The target is an aspartyl protease family protein from Bacillaceae, possibly a single domain of it.

Target sequence: MKNLIEEDGVLLTEMAMTNAGNELNLQRVLVNTGVKNTVISSDAALKLGLITDEVDTDNKEVEFIKIGNITIHDFEVGIFSIDELQGYDGILGIDFLKKVGAVINLGSLTLYKANVK

Starting nanobody, numbered sequentially along the chain: QVQLVESGGGVVQPGRSLRLSCAASGSGFRIITMGWYRQAPGKQRELVASIHVLLGTTNYADSVKGRFTISRDNSKNTMYLQMNSLKPEDTAVYYCYANVNLIAGGRKLSKEDYWGQGTQVTVSS

A model of the two together, with the target as the first chain:
């Protein structure tokens, strides 16, 4: 279970990522069910070794992502500039949320994996 | 390259409404922001409204807040400006604007601004 932060009408989460032996905790990731594909900043992608040049905008596969108790391996993300992200570190989109069976509880401001049926 | 085509301008009485449209066409780009600027005779071009394409965040000039609404069709590169409760002071040429990242071969080349040709809006009794 991960506590969300509400800021100016949007929901933010931290997202821990591992790739090529690099670890990074993104601190201002928008949780947005209206966005199809999860994206991260070029700066984050560079630090994670996903790209070697910040102008590279191809989608990349991240080895490991963790948000609270939610984990996923080998997940494809888009890479967007800081201008395209309005200064956020990324957007957690519907592709991720559906794949992990996420629950967004707005009453408690929490994000967690739905219980197994 | 990017082309912006405006439509929807015209002559209307005070208190009426108009809806402007702007279609962006071309390839090799990702739009960051779209918006509407206006210019009345003898005045500087001013921002009316803008919308961030990815996040949908909007910004409005104080003079149009509560009367104008900017929106975008998610399935198309088309932006709209709904102008309600029009006043004579809204008379101007309205220009579509886009700020884009030019993309080729999966790489960002440059950030560029594009402008439409303008459409006349006249509010008179």
């Amino acid at each position: 279970m991960k506590n969300l932060i509400e800021e100016d009408g949007v929901l933010l989460t931290e997202m821990a990522m591992t790739n090529a032996g690099n670890e990074l905790n993104l601190q201002r990731v928008l949780v947005n069910t209206g966005v199809k594909n999860t994206v991260i900043s070029s700066d984050a992608a560079l630090k994670l070794g996903l790209i070697t040049d910040e102008v590279d905008t191809d989608n990349k596969e991240v080895e490991f992502i963790k948000i609270g108790n939610i984990t996923i391996h080998d997940f494809e993300v888009g890479i967007f500039s800081i201008d395209e992200l309005q200064g956020y570190d990324g957007i957690l989109g519907i592709d991720f949320l559906k794949k992990v069976g996420a629950v967004i509880n707005l009453g408690s401001l929490t994000l967690y994996k739905a219980n197994v049926k | 390259q990017v082309q912006l085509v405006e439509s929807g301008g015209g002559v209307v009485q005070p208190g009426r409404s108009l809806r402007l449209s702007c279609a962006a066409s071309g390839s090799g780009f990702r739009i960051i922001t779209m918006g509407w600027y206006r210019q009345a005779p003898g005045k500087q071009r001013e921002l009316v409204a803008s919308i961030h394409v990815l996040l949908g965040t909007t910004n409005y000039a104080d003079s149009v807040k509560g009367r104008f609404t900017i929106s975008r069709d998610n399935s198309k590169n088309t932006m709209y400006l709904q102008m309600n409760s029009l006043k004579p002071e809204d008379t101007a040429v309205y220009y579509c604007y886009a700020n884009v990242n030019l993309i080729a071969g999966g790489r960002k080349l440059s950030k560029e601004d594009y402008w439409g040709q303008g459409t006349q809006v006249t509010v008179s009794s």

All structures and binding outcomes here are computational predictions, not laboratory measurements.

## Round 1: Position 106

Changing the binder's glycine 106 to asparagine is expected to hurt binding. In the parent sequence, this CDR3 glycine hydrogen bonds through its backbone to the target's Thr57. The variant cannot be placed confidently on the target. Asparagine has the same backbone bonding groups, so the old contacts alone do not explain the setback.

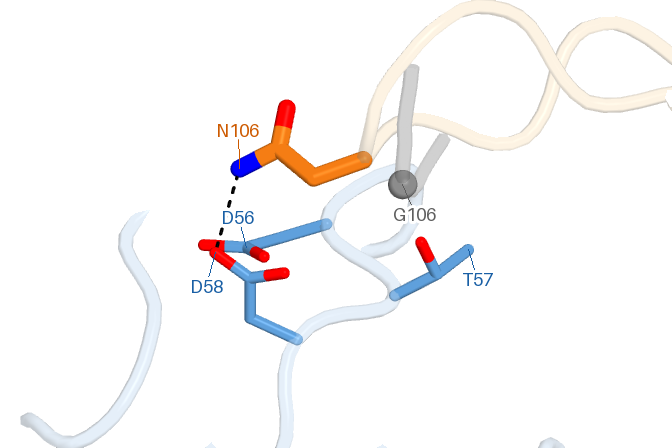
Glycine 106 to asparagine near target Asp56, Thr57 and Asp58, with the old side chain gray, the new one orange and target residues blue. In every panel, a dashed line is a polar contact in that particular model; the text counts only contacts that most of the models share.

## Round 2: Positions 30, 57, 107 and 108

Together, arginine 30 to tyrosine, threonine 57 to serine, arginine 107 to asparagine and lysine 108 to tyrosine are expected to hurt greatly. The parent's Arg30 and Arg107 form salt bridges with target Glu84 and Asp53, its Thr57 hydrogen bonds to target Gln86, and its Lys108 lies against target Val55. No reliable pose emerges. Removing positive charge from an acidic interface is a plausible cause, though no single change can be blamed.

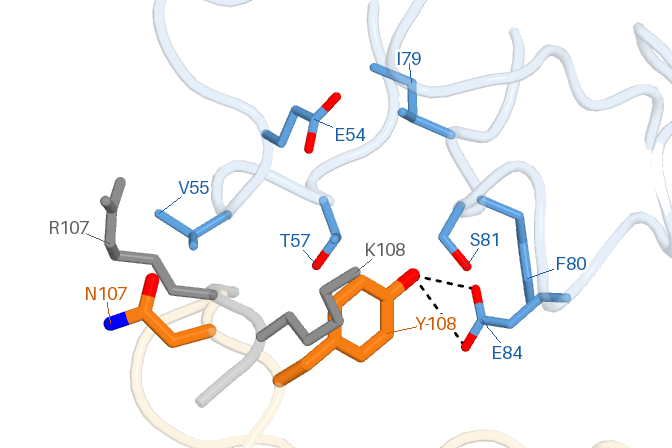
Lysine 108 to tyrosine and arginine 107 to asparagine, with target residues including Glu54, Val55 and Thr57.

## Round 3: Positions 32, 55, 106 and 107

This round combines isoleucine 32 to leucine, leucine 55 to tryptophan, glycine 106 to proline and arginine 107 to threonine, and is expected to hurt badly. The parent's Ile32 rests on target Asp83 and Glu84, while its Leu55 nestles among target Leu30, Gln86, Tyr88 and Ile91. The variant's placement is uncertain. Tryptophan may crowd that patch, proline lacks a backbone NH, and threonine cannot keep the salt bridge; any could contribute.

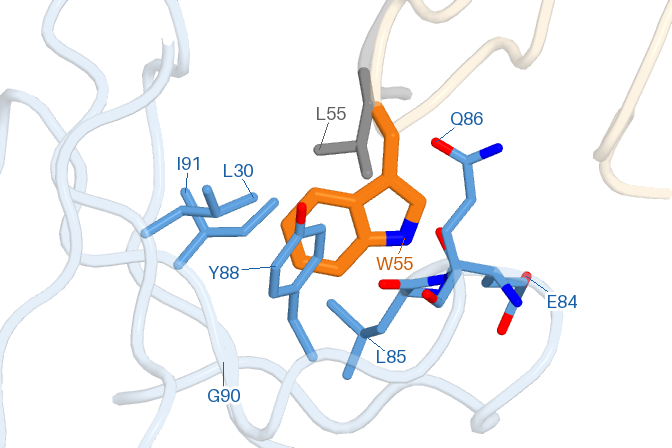
Leucine 55 to tryptophan, overlaid on the parent's pose near target Leu30, Gln86, Tyr88 and Ile91.

## Round 4: Position 54

Leucine 54 to glycine is expected to hurt. The parent's leucine, in CDR2, packs against target Phe80 and Ile91. Glycine has no side chain to cover these hydrophobic residues, which may be why the variant finds no convincing pose.

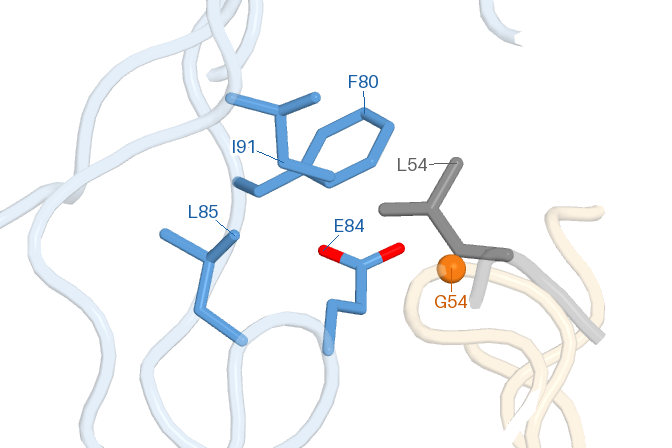
Leucine 54 to glycine beside target Phe80, Leu85 and Ile91.

## Round 5: Position 54

Changing leucine 54 to tyrosine is also expected to hurt, and leaves the binding pose unresolved. Tyrosine offers target Phe80 and Ile91 a nonpolar surface, but its ring is rigid and carries a polar hydroxyl. Taken with glycine, this suggests a site suited to a medium-sized aliphatic side chain.

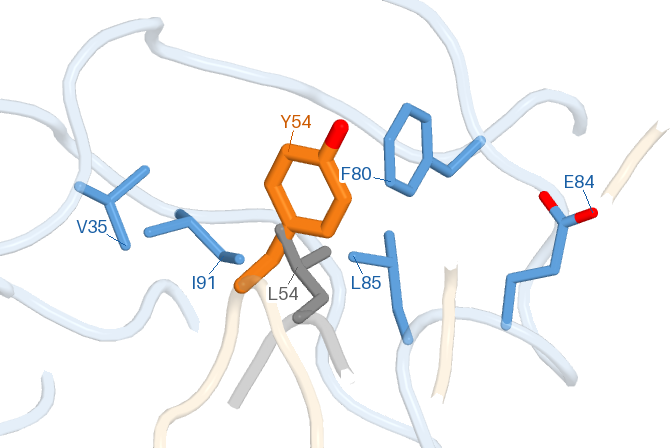
Leucine 54 to tyrosine among target Val35, Phe80, Leu85 and Ile91.

## Round 6: Position 107

On its own, arginine 107 to asparagine is expected to hurt. Asparagine is short and neutral, so it cannot replace the salt bridge to target Asp53, and no dependable pose results. That charge pair probably helps hold CDR3 against the target's acidic loop.

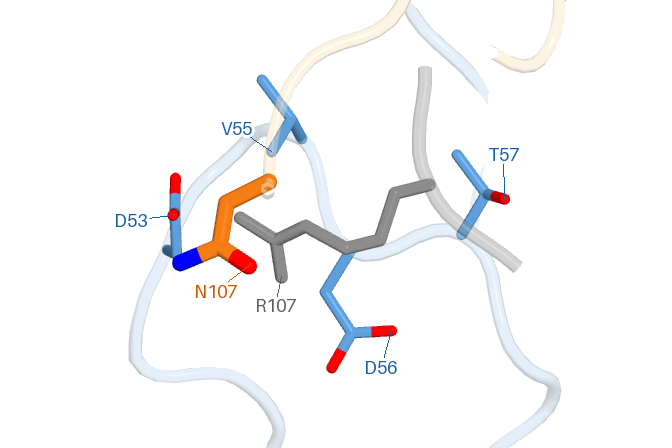
Arginine 107 to asparagine, overlaid on the parent's pose near target Asp53, Val55 and Asp56.

## Round 7: Positions 30, 55, 57 and 107

Arginine 30 to tyrosine, leucine 55 to glycine, threonine 57 to valine and arginine 107 to histidine are jointly expected to hurt severely. The variant has no trustworthy placement. It gives up the arginines that pair with target Glu84 and Asp53, the leucine against target Tyr88 and Ile91, and the hydroxyl that can bond to target Gln86. Their separate costs are unknown.

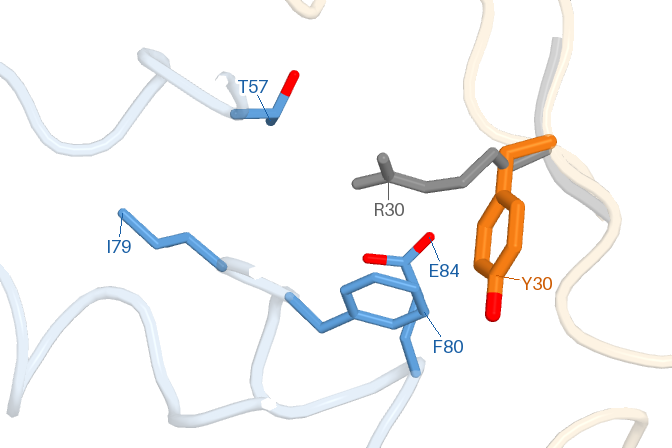
Arginine 30 to tyrosine, overlaid on the parent's pose near target Ile79, Phe80 and Glu84.

## Round 8: Position 106

With glycine 106 to leucine, binding is expected to be hurt considerably. The parent's backbone bonding to target Thr57 gives way to an uncertain pose. A greasy side chain may be a poor neighbor for this polar stretch, which includes target Asp56 and Asp58.

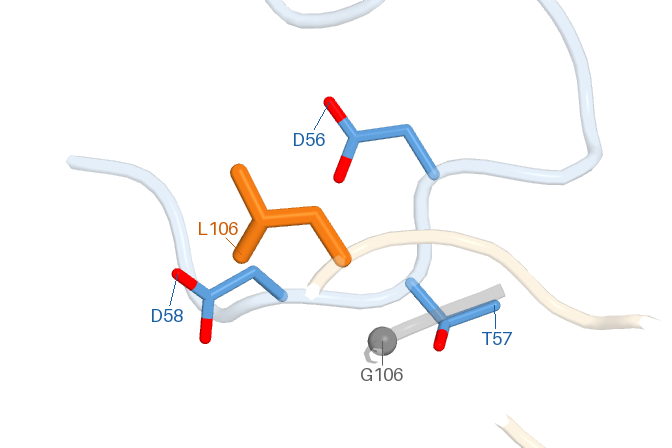
Glycine 106 to leucine beside target Asp56, Thr57 and Asp58.

## Round 9: Position 106

Glycine 106 to methionine is likewise expected to hurt a great deal, again without a clear pose against target Thr57. Methionine is more flexible than leucine, so branching seems an unlikely explanation. Neither offers anything to the nearby carboxylates, and both fare worse than polar asparagine.

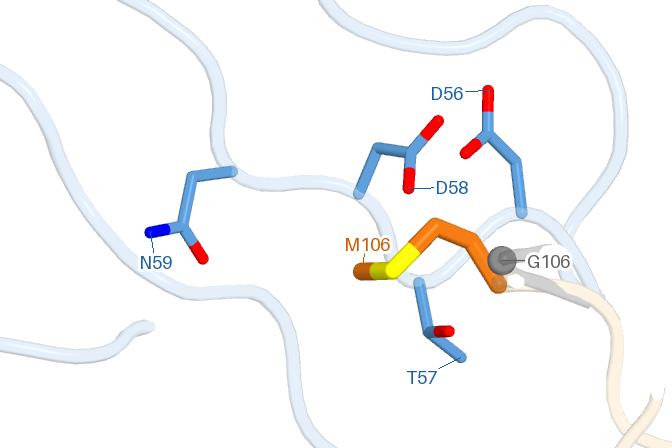
Glycine 106 to methionine, overlaid on the parent's pose near target Asp56, Thr57, Asp58 and Asn59.

## Round 10: Position 52

Histidine 52 to lysine is expected to help, and the variant becomes the parent sequence. The CDR2 histidine hydrogen bonds to the backbone of target Asp83 and Glu84 and packs against Glu84 and Gln86; lysine keeps only the Gln86 contact.

Other binder residues adjust. Leu54 leaves target Phe80 for Leu85 and Gln86, Arg30 gains packing on target Glu84, and the binder's Thr57 loses its bond to target Gln86. The benefit may come from this repacking or from added positive charge near the acidic helix, although lysine forms no salt bridge.

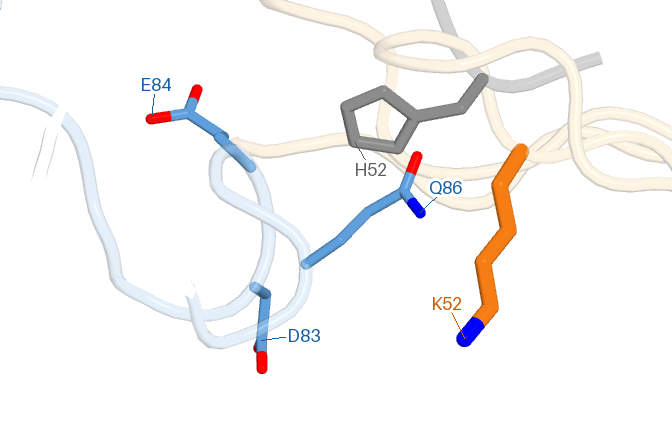
Histidine 52 to lysine beside target Asp83, Glu84 and Gln86.

## Round 11: Positions 32, 52, 56 and 107

The combination of isoleucine 32 to serine, lysine 52 to tryptophan, glycine 56 to lysine and arginine 107 to tyrosine is expected to hurt sharply. In the parent, Ile32, Lys52 and Arg107 meet target Asp83, Gln86 and Asp53 respectively, while Gly56 makes no steady contact. The variant cannot be positioned reliably. Lost packing, added bulk and the missing salt bridge are all possible causes.

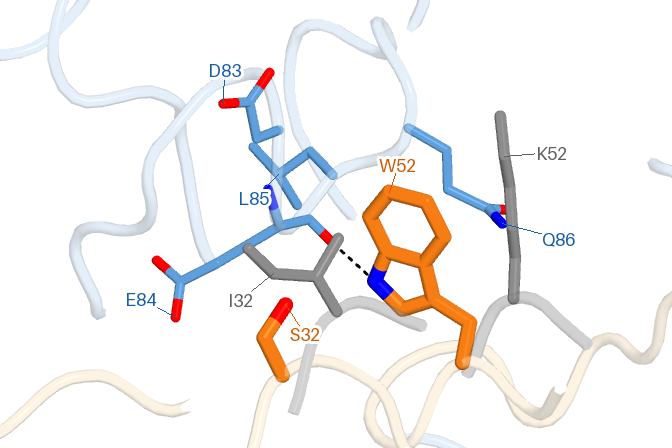
Lysine 52 to tryptophan and isoleucine 32 to serine near target Asp83, Glu84, Leu85 and Gln86.

## Round 12: Position 108

Changing lysine 108 to arginine is expected to help, so it joins the parent sequence. Lysine packs on target Val55 and pairs with it backbone to backbone. Arginine keeps both interactions, adds hydrogen bonds to target Ser42 and the Glu54 backbone, and packs against target Thr57 and Ser81. Since the charge is unchanged, the advantage probably lies in the broad guanidinium group and its extra donors. Meanwhile, the binder's Arg30 gains a hydrogen bond to target Thr57, and Gly106 loses part of its bonding there.

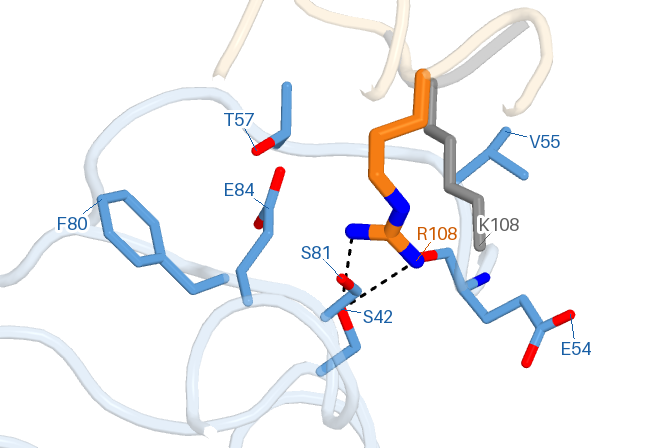
Lysine 108 to arginine among target Ser42, Glu54, Val55, Thr57 and Ser81.

## Round 13: Positions 100, 104, 106 and 109

Valine 100 to alanine, alanine 104 to arginine, glycine 106 to lysine and leucine 109 to isoleucine are together expected to help, and all enter the parent sequence. Of these CDR3 positions, only 106 steadily touches the target, before or after. Lys106 keeps the backbone pairing with target Thr57, regains the bond lost in round 12 and packs against target Asp58. The binder's Ile32 gains contact with target Glu84, while Arg30 releases target Thr57.

Position 106 can therefore carry a side chain in this setting. Positive charge may suit the acidic loop better than the neutral replacements did, but lysine is not tested alone and cannot take the credit.

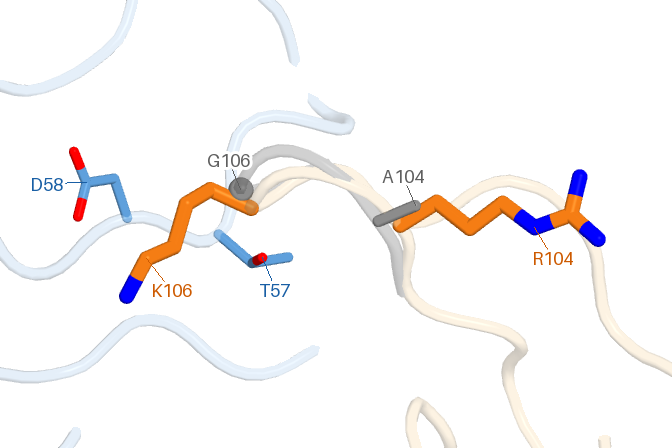
Glycine 106 to lysine and alanine 104 to arginine, with target Thr57 and Asp58.

## Round 14: Position 30

Arginine 30 to serine is expected to hurt substantially. The CDR1 arginine forms a salt bridge with target Glu84, packs on Phe80 and Glu84, and hydrogen bonds to the Ile79 backbone. Serine manages only a hydrogen bond to Glu84, and the binder's Ile32 loses its packing on that residue. Both reach and charge appear to matter here.

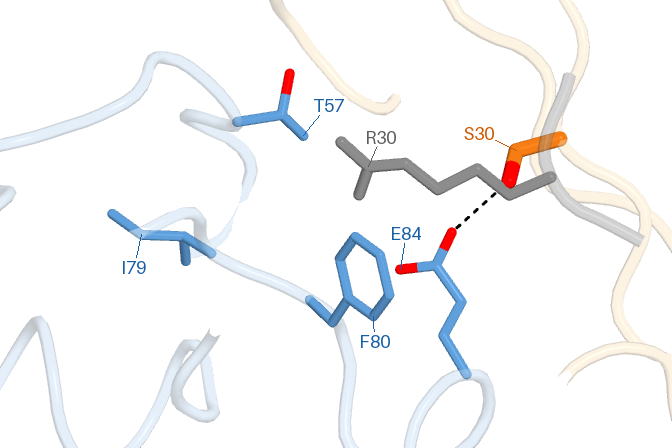
Arginine 30 to serine near target Ile79, Phe80 and Glu84.

## Round 15: Positions 30, 106, 107 and 108

Made together, arginine 30 to valine, lysine 106 to arginine, arginine 107 to phenylalanine and arginine 108 to serine are expected to hurt heavily. No credible pose remains. The variant removes the arginines that engage target Glu84, Asp53 and Ser42, a likely cause, so it says little about arginine at 106.

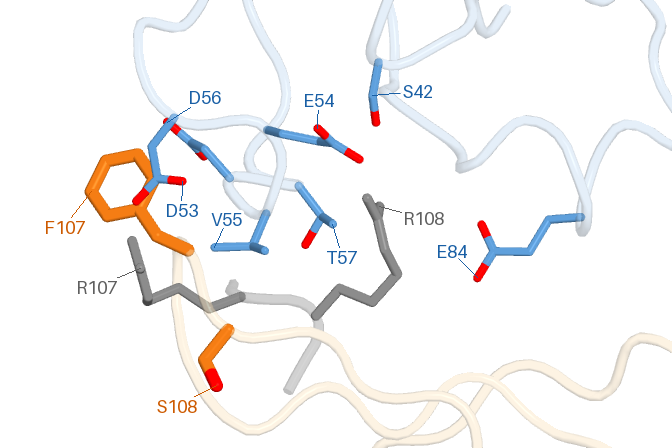
Arginine 108 to serine and arginine 107 to phenylalanine, overlaid on the parent's pose near target Ser42, Asp53, Glu54 and Val55.

## What the predictions favor

The best design comes from round 13: QVQLVESGGGVVQPGRSLRLSCAASGSGFRIITMGWYRQAPGKQRELVASIKVLLGTTNYADSVKGRFTISRDNSKNTMYLQMNSLKPEDTAVYYCYANANLIRGKRRISKEDYWGQGTQVTVSS

It differs from the start by Lys52, Ala100, Arg104, Lys106, Arg108 and Ile109. It is predicted to bind far better, with moderate confidence in the modelled interface.

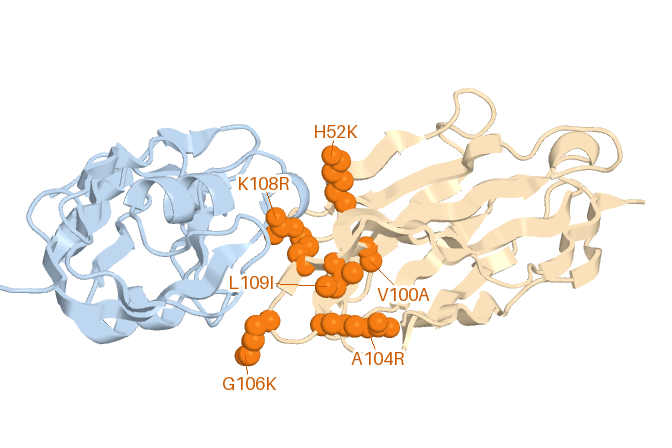
The final complex, with the target pale blue, the binder pale orange and side chains that differ from the start as orange spheres.

The predictions favor long, positively charged side chains against this acidic surface. The binder's Arg30 pairs with target Glu84, Arg107 with Asp53 and Lys111 with Asp83. Arginine is preferred to lysine at binder position 108, reaching target Ser42, and lysine to histidine at 52, beside target Gln86. CDR3 also holds target Val55 and Thr57 through its backbone, while its Asn101, never varied, hydrogen bonds to target Ser81, Asp83 and Glu84.

The hydrophobic contacts center on CDR2, where Leu54 meets target Leu85 and Ile91, and Leu55 meets target Val10, Leu30 and Tyr88. In CDR1, Ile32 rests on target Asp83 and Glu84. Leucine is preferred at 54, while positions 32 and 55 are tested only in combinations.

The predictions argue against short neutral replacements for Arg30 or Arg107, glycine or tyrosine at 54, and asparagine or, especially, leucine or methionine at 106.